# An antibody Fv against an archaeal cysteine hydrolase

The target is a cysteine hydrolase from a Thermoplasmatota archaeon, possibly a single domain of it: MNGDKIGETAILVIDMINDFVTGKLGCENAENIVPDLKRFLEDAEEKGIPRIFIQDNHEEDDPEISHWGQHAMKGEEGSETVPQLQGLADERLRKKFYDSFYRTDLEQVLEERDIEEMILTGVTTDICIQNTAAGAFYRGYDITVIEDGTAALSQEKHQRALDYMESIFGAEILKLEKIKERW

The starting antibody Fv is: VH: QVHLVQSGSELKKPGASVKVSCKASGYNSIIGKIKWVRQAPGQGLEWMGWIGIVSGRPAYAQGFTGRFVFSLDTSVDTAFLEISSLKTEDTGIYYCATRVIIFDFFGRPPFKRLYVWGRGTLVTVSS VL: QSVLTQPPSASGTPGQSVNISCSGSSSIIKNNDVYWYQQLPGTAPKLLIYRNNQRASGVPDRFSGSKSDTSASLAISGLRSEDEADYYCATFDSNQKSRLFGGGTKLTVL

Computed backbone of the complex, before any changes:
Amino acid sequence: MNGDKIGETAILVIDMINDFVTGKLGCENAENIVPDLKRFLEDAEEKGIPRIFIQDNHEEDDPEISHWGQHAMKGEEGSETVPQLQGLADERLRKKFYDSFYRTDLEQVLEERDIEEMILTGVTTDICIQNTAAGAFYRGYDITVIEDGTAALSQEKHQRALDYMESIFGAEILKLEKIKERW
Amino acid sequence: QVHLVQSGSELKKPGASVKVSCKASGYNSIIGKIKWVRQAPGQGLEWMGWIGIVSGRPAYAQGFTGRFVFSLDTSVDTAFLEISSLKTEDTGIYYCATRVIIFDFFGRPPFKRLYVWGRGTLVTVSS
Amino acid sequence: QSVLTQPPSASGTPGQSVNISCSGSSSIIKNNDVYWYQQLPGTAPKLLIYRNNQRASGVPDRFSGSKSDTSASLAISGLRSEDEADYYCATFDSNQKSRLFGGGTKLTVL
């Protein structure tokens, strides 16, 4: 297996906001990843690994609002990063769609930092994580998805999304402890 | 074998322009970025910058923001470096480098990735 | 201005070990991955080490990398005559959002 990677690595933290963890669209599975993810991001900060937060930030007329109802609204606490992870971002981007690349500065931020590998964390495994992984695949990034640093509304949805990303996008599926061994 | 094919050496006078090409040969399209590196005679390596293959957005290192232009022709998987208003200090070997994806016999993940360098293009600028 | 500093030369005899250093500021070395390239005479550079200490495909295990907050090191054990080459460290300069090479070290195997 030839894994020559001369670019940098970034950690993406997707949609770890109040409405998706403890609020309107939250769930216990999302809450459960927060403590270990927090420690992981603190360790990454000490090693100088960029942490890029990408978070929903909606306006009334956004397409998702008609489908899901009001959530993650601009200027409201529901769109803010969960308290445990505040202060851990190197960059913070706002998005209005599932794919973190679509109509955001994400690709520019990654290119400016010479990123060639991304580590995906956050919620949900089967929606925003999976759609962002597709965007990364189209752009030639190496993709790692953190099994215990991502969550979906059910374990079945979570596992199905991990399997899809591994088989279709060639993503590496790892646990937090395993990825930290590389540091 | 997968490698980058660069155009042949160039002999130019000060004030002229040169365009160096860099094409991926072998299994697959280039992916990610095309990076450019200069090596003046008897000197070390200098990063010049890169161009994103999907975005088409170039980035230039300090010192290379003026007369140097990166471009792509994605229809033929070829990157170009153009140097205008050539000076004698532009003499050197210009390398391109990139990642290529190599599929195994059945195209199965994980896909193999190889970081390859072109053989370099010598550009000589002299009166 | 960010700089990666390498000794201009190093030498050893077949079978010995040698270390080639790469020094820089903490904001460069500590916070970014260090890469090592080998350039044999008359050839393009070849990646040896990525991400501080990972060997590239086909690189013998007698090549190894390590780093501290302000320094990185390429170690070559069991020197062979074919190891005679120029060696470059490289990293990303997060302040300039640009890559840079060290000045290079010419290794002579006597």

The site spans the target's N-terminal segment, an acidic stretch from E107 to E117, and a patch around R139 to D142. Binder residues are always marked heavy or light, and unmarked residues belong to the target. Numbering is sequential along each chain.

All structures and binding outcomes here are computed, and none has been checked by experiment. Each variant is made from, and compared with, the best design so far, called the incumbent.

## The acidic stretch and the CDR-L1 rim

With heavy R57N, R99T and P110V, predicted binding is greatly reduced. Heavy R57 had formed a salt bridge with E111, and heavy R99 with E116 and D142. The variant cannot be placed reliably on the target, so losing these charge pairs is only a plausible explanation.

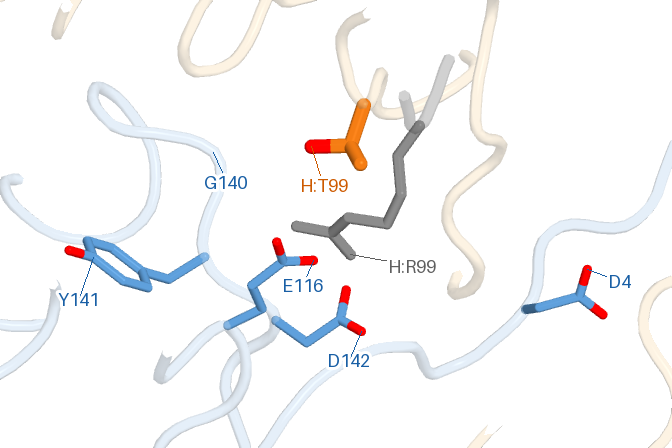
Heavy R99T near target E116, G140 and D142, with the old side chain gray, the new one orange and target residues blue. Dashes in these pictures mark polar contacts in a single prediction; the text follows the consensus of the predictions, so the two can differ.

Heavy V54H with light N32R scores above the starting design and becomes the incumbent. The histidine keeps valine's packing against R139 and adds a hydrogen bond to E107. The arginine reaches the backbone of G48, whereas asparagine only grazed E8. Either new hydrogen bond could contribute.

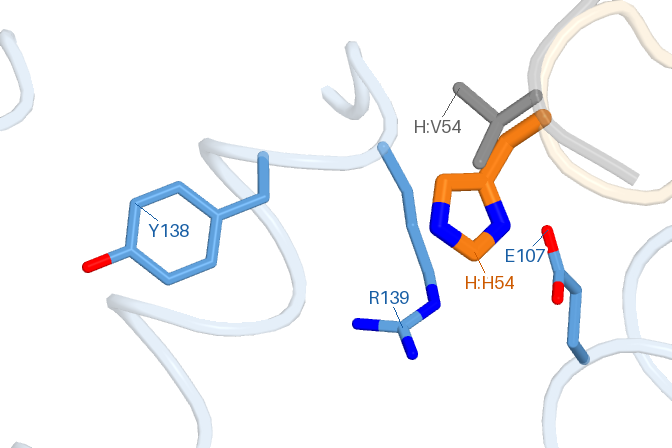
Heavy V54H beside target E107, Y138 and R139.

Heavy I31V and light N31Y improve predicted binding, and both are carried forward. Valine rests against G140, where the incumbent's isoleucine had no lasting contact, and tyrosine turns a glancing touch on K47 into packing. An aromatic ring suits lysine's long aliphatic stem, though the credit cannot be divided between the changes.

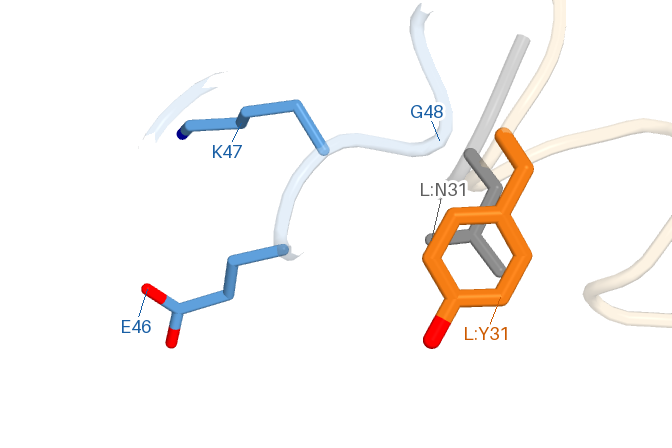
Light N31Y beside target E46, K47 and G48.

The variant with heavy K112I, heavy L114I and light D33N is predicted to bind more tightly and takes over as incumbent. Light D33 had put a negative charge next to E8. Asparagine, similar in size but neutral, packs against that glutamate and hydrogen-bonds to it. Since the isoleucines hardly meet the target, relief of repulsion is the simplest reading, though an effect on CDR-H3 shape remains possible.

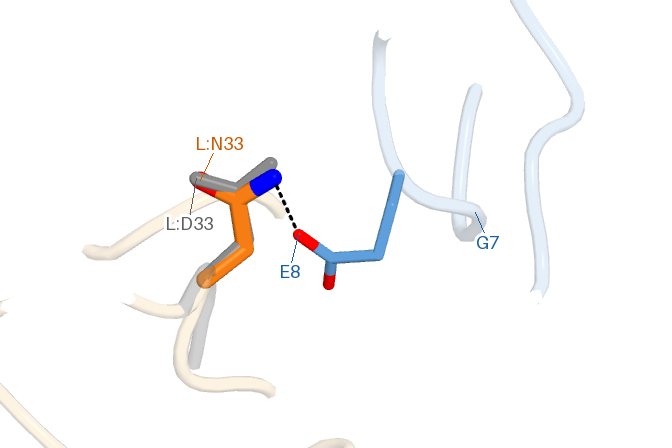
Light D33N beside target G7 and E8.

## CDR-H3 and the target's N-terminal segment

For heavy R113N with heavy Y115P, the predicted effect is negative. Asparagine still hydrogen-bonds to D142, but gives up arginine's salt bridge and its contacts with G140 and the Y141 backbone. Proline keeps the contact with I6, so the lost charge and reach are the more visible cost.

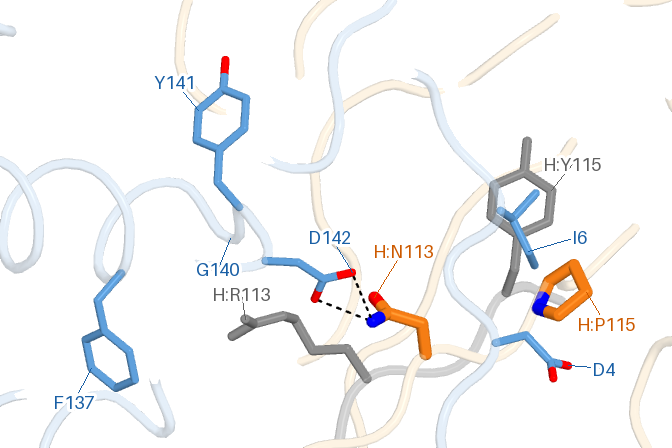
Heavy R113N and Y115P with target I6, G140, Y141 and D142.

Heavy I112L and light Y35R weaken the modelled interaction. Leucine gains packing against M1 and N2, but arginine keeps only the backbone hydrogen bond to I6, dropping the one to G7. Tyrosine's rigid ring may position a polar group better along this backbone.

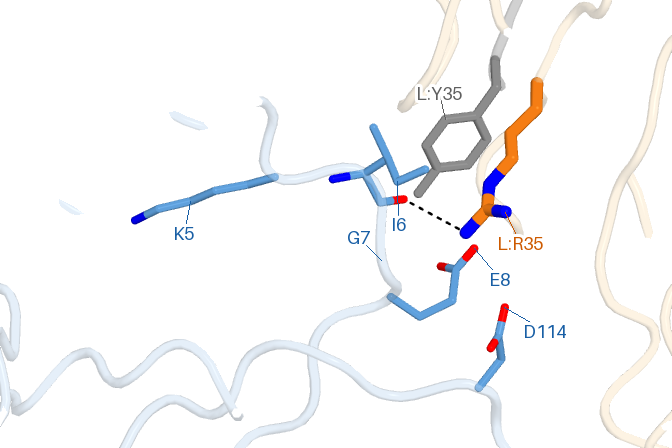
Light Y35R among target K5, I6, G7 and E8.

Heavy G52Y with heavy P110W scores below the incumbent. Both add contacts, tyrosine with E111 and tryptophan with F137, S167, F169 and G170. Meanwhile heavy K33 and heavy W50 lose their hold on E111, which suggests that added bulk can displace useful neighbours.

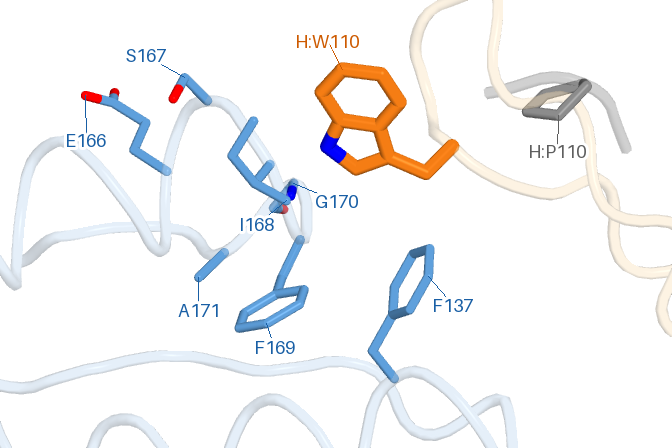
Heavy P110W near target F137, S167, F169 and G170, with the old binder laid onto the new pose.

## The light-chain loops and their heavy-chain neighbours

Light Y31R and F92W together are predicted to bind much more weakly. Arginine skims E46 to G48, as tyrosine does in the incumbent, and tryptophan meets the same target residues as phenylalanine: E8, R113 and D114. Heavy F111 slips off F169, but the contacts do little to explain so large a drop.

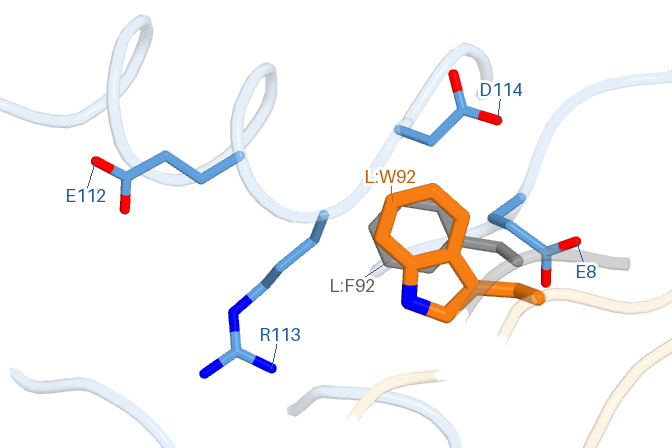
Light F92W beside target E8, E112, R113 and D114.

Heavy H54G and Y115F have a strongly negative predicted effect. Glycine removes the hydrogen bond to E107 and the packing against E107 and R139. Phenylalanine stays on I6 and gains a backbone hydrogen bond to D4, making the missing histidine the likelier cause.

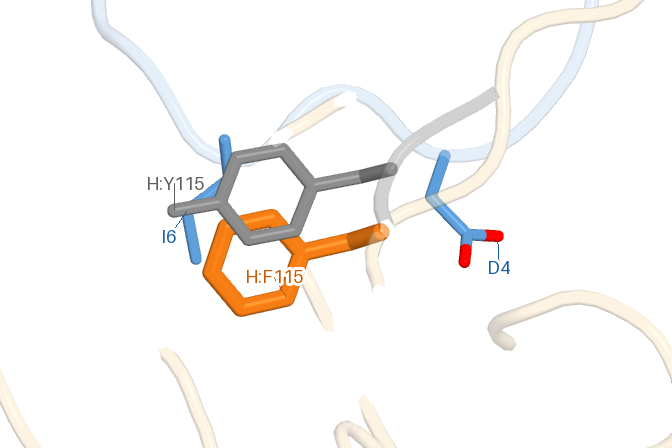
Heavy Y115F beside target D4 and I6.

With heavy P109G, light K97L and light S98A, predicted binding is reduced. Leucine touches E112 but cannot replace lysine's salt bridge. Glycine loses proline's contact with G170 and may loosen the loop. Light position 98 makes no lasting target contact in either form.

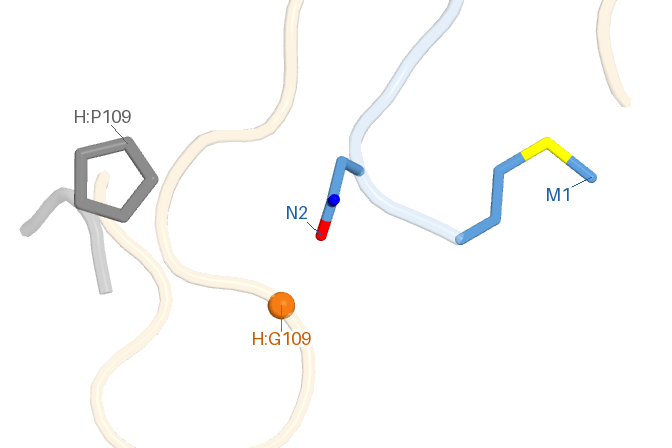
Heavy P109G with target M1 and N2, with the old binder laid onto the new pose.

Heavy K35V plus light Y31K scores below the incumbent. Heavy K35 had paired with both D114 and E116, whereas the short, neutral valine engages neither. Light K31 remains at the fringe of E46 to G48, so the lost salt bridges offer the clearer explanation.

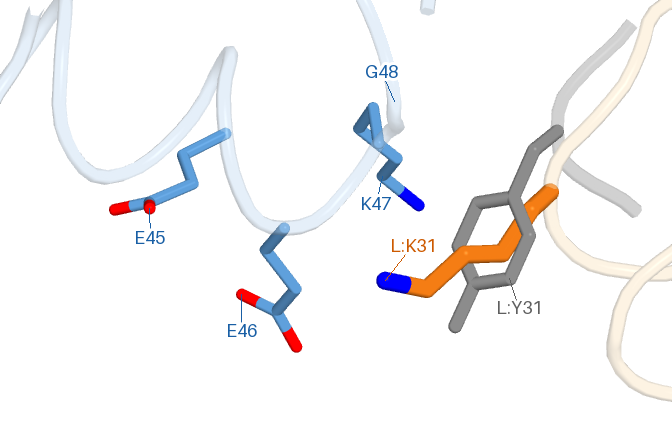
Light Y31K near target E45, E46, K47 and G48.

After light Y31H and A56E, the modelled interaction gets much weaker. Histidine keeps the same faint contacts as tyrosine, while glutamate presses against D4. Repulsion between the carboxylates probably contributes.

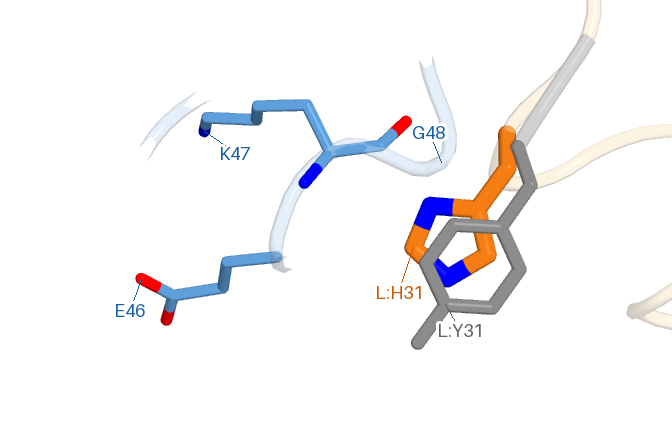
Light Y31H near target E46, K47 and G48.

## The aromatic patch and the acidic helix

Heavy F111P with light F92W reduces predicted binding. Proline abandons the aromatic contacts with F137 and F169, and tryptophan here no longer lies against E8. Light Y35 also loses its hydrogen bond to G7. Either change could be responsible.

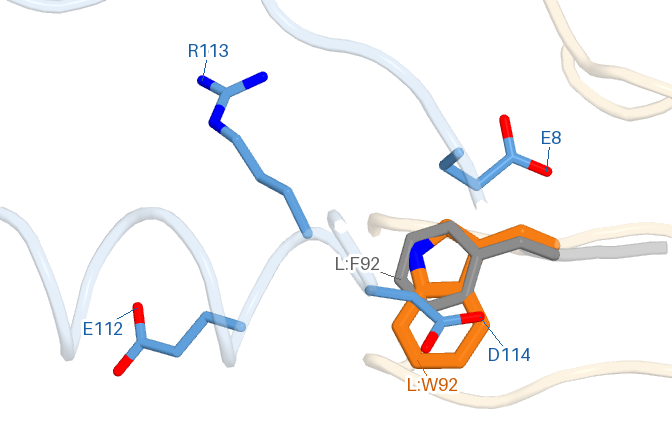
Light F92W with target E8, E112, R113 and D114.

Combining heavy K33S, heavy F111I and light F92Y has a negative predicted effect. Serine hydrogen-bonds to E111 but gives up the D114 salt bridge, isoleucine holds F137 without F169, and tyrosine trades E8 for E112. Nearby charge pairs rearrange, and the new ones apparently do not make up for the losses.

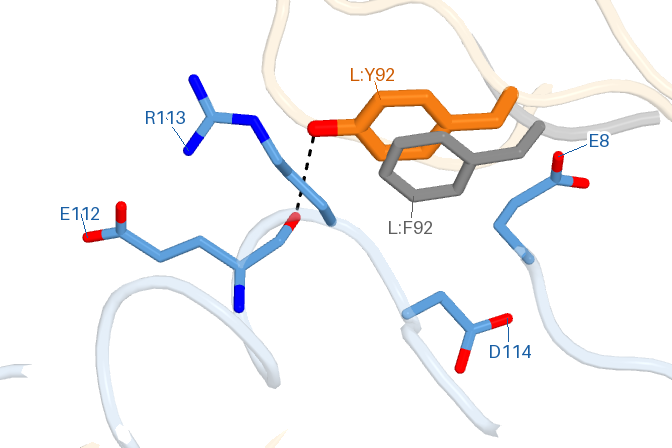
Light F92Y with target E8, E112, R113 and D114.

The variant carrying heavy R57Y, heavy I112R and light N33H scores far below the incumbent. Tyrosine forfeits the salt bridges to E111 and E112, histidine loses the hydrogen bond to E8, and the new arginine merely brushes M1 and G3. Letting go of two acidic regions at once may explain the size of the drop.

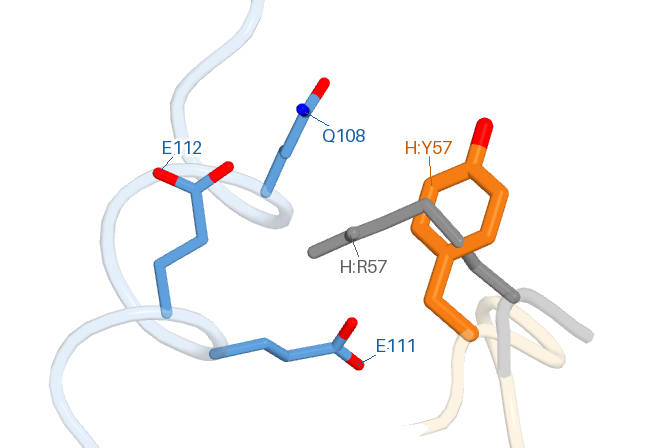
Heavy R57Y beside target Q108, E111 and E112.

Heavy G52E, heavy F111L and light R32S sharply reduce predicted binding. Glutamate sits near the like-charged E107, leucine leaves F137 and F169, and serine loses arginine's faint contacts with E8 and G48. The whole pose shifts, parting heavy K33 from D114 and breaking the hydrogen bond from heavy H54 to E107. Charge repulsion is one possible trigger.

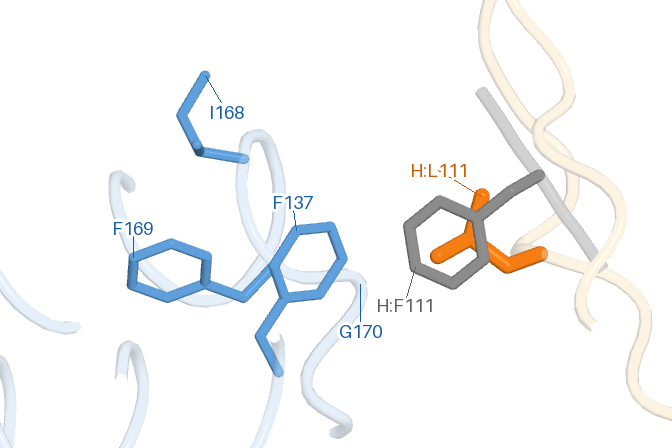
Heavy F111L near target F137, I168, F169 and G170.

With heavy P109G, light Y31N and light N33D, the Fv is predicted to bind far more weakly. Both light changes restore starting residues. Asparagine still skims E46 to G48, but aspartate again faces E8 with a like charge and no hydrogen bond. This fits the earlier reading of light D33N, although glycine also loses the contact with G170.

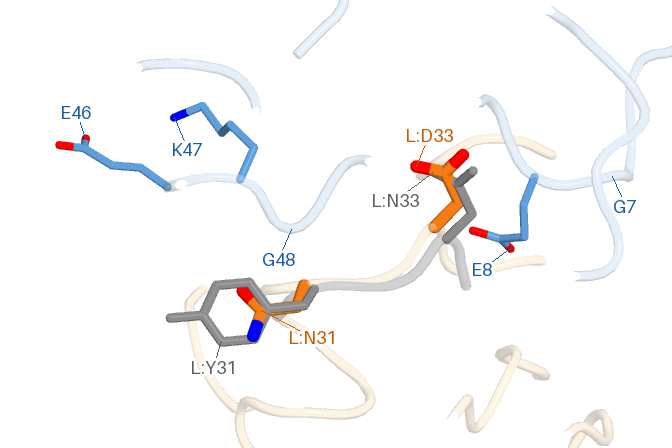
Light N33D and Y31N with target G7, E8, E46, K47 and G48.

## The whole interface

The best design carries heavy I31V, V54H, K112I and L114I with light N31Y, N32R and D33N. It is predicted to bind much more tightly than the start, and its interface is modelled with confidence.

Its sequence is: VH: QVHLVQSGSELKKPGASVKVSCKASGYNSIVGKIKWVRQAPGQGLEWMGWIGIHSGRPAYAQGFTGRFVFSLDTSVDTAFLEISSLKTEDTGIYYCATRVIIFDFFGRPPFIRIYVWGRGTLVTVSS VL: QSVLTQPPSASGTPGQSVNISCSGSSSIIKYRNVYWYQQLPGTAPKLLIYRNNQRASGVPDRFSGSKSDTSASLAISGLRSEDEADYYCATFDSNQKSRLFGGGTKLTVL

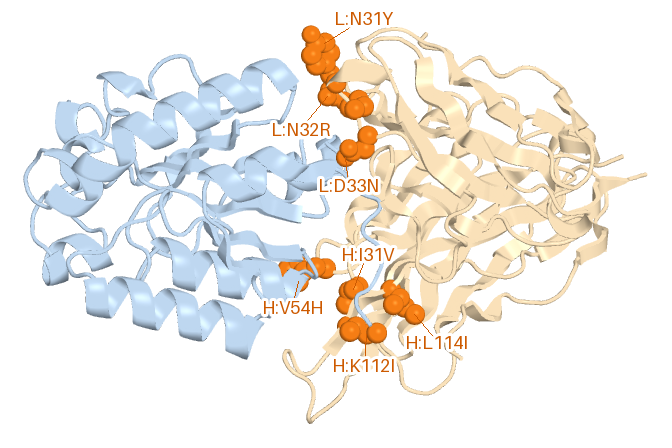
The whole final complex, with the target pale blue, the binder pale orange and side chains that differ from the start as orange spheres.

Because every variant combines changes, preferences at single positions are inferences. The predictions favor long, positive side chains facing the target's acids: heavy K33 and K35 at D114, heavy R57 at E111 and E112, light K97 at E112, and heavy R99 and R113 at D142. They also favor compact hydrogen-bonding groups, with heavy H54 at E107 and light N33 at E8.

Aromatic rings supply much of the packing. The favored set is heavy F111 on F137 and F169, light Y35 along I6 and G7, and light F92 against target E8, R113 and D114. Tyrosine also appears preferred at light position 31, though its faint contacts do not show why.

The predictions argue against placing acids near D4, E8 or E107, trimming side chains that form salt bridges, or enlarging heavy G52 or light F92. At this site, matching charge and preserving existing contacts appear to matter more than adding bulk.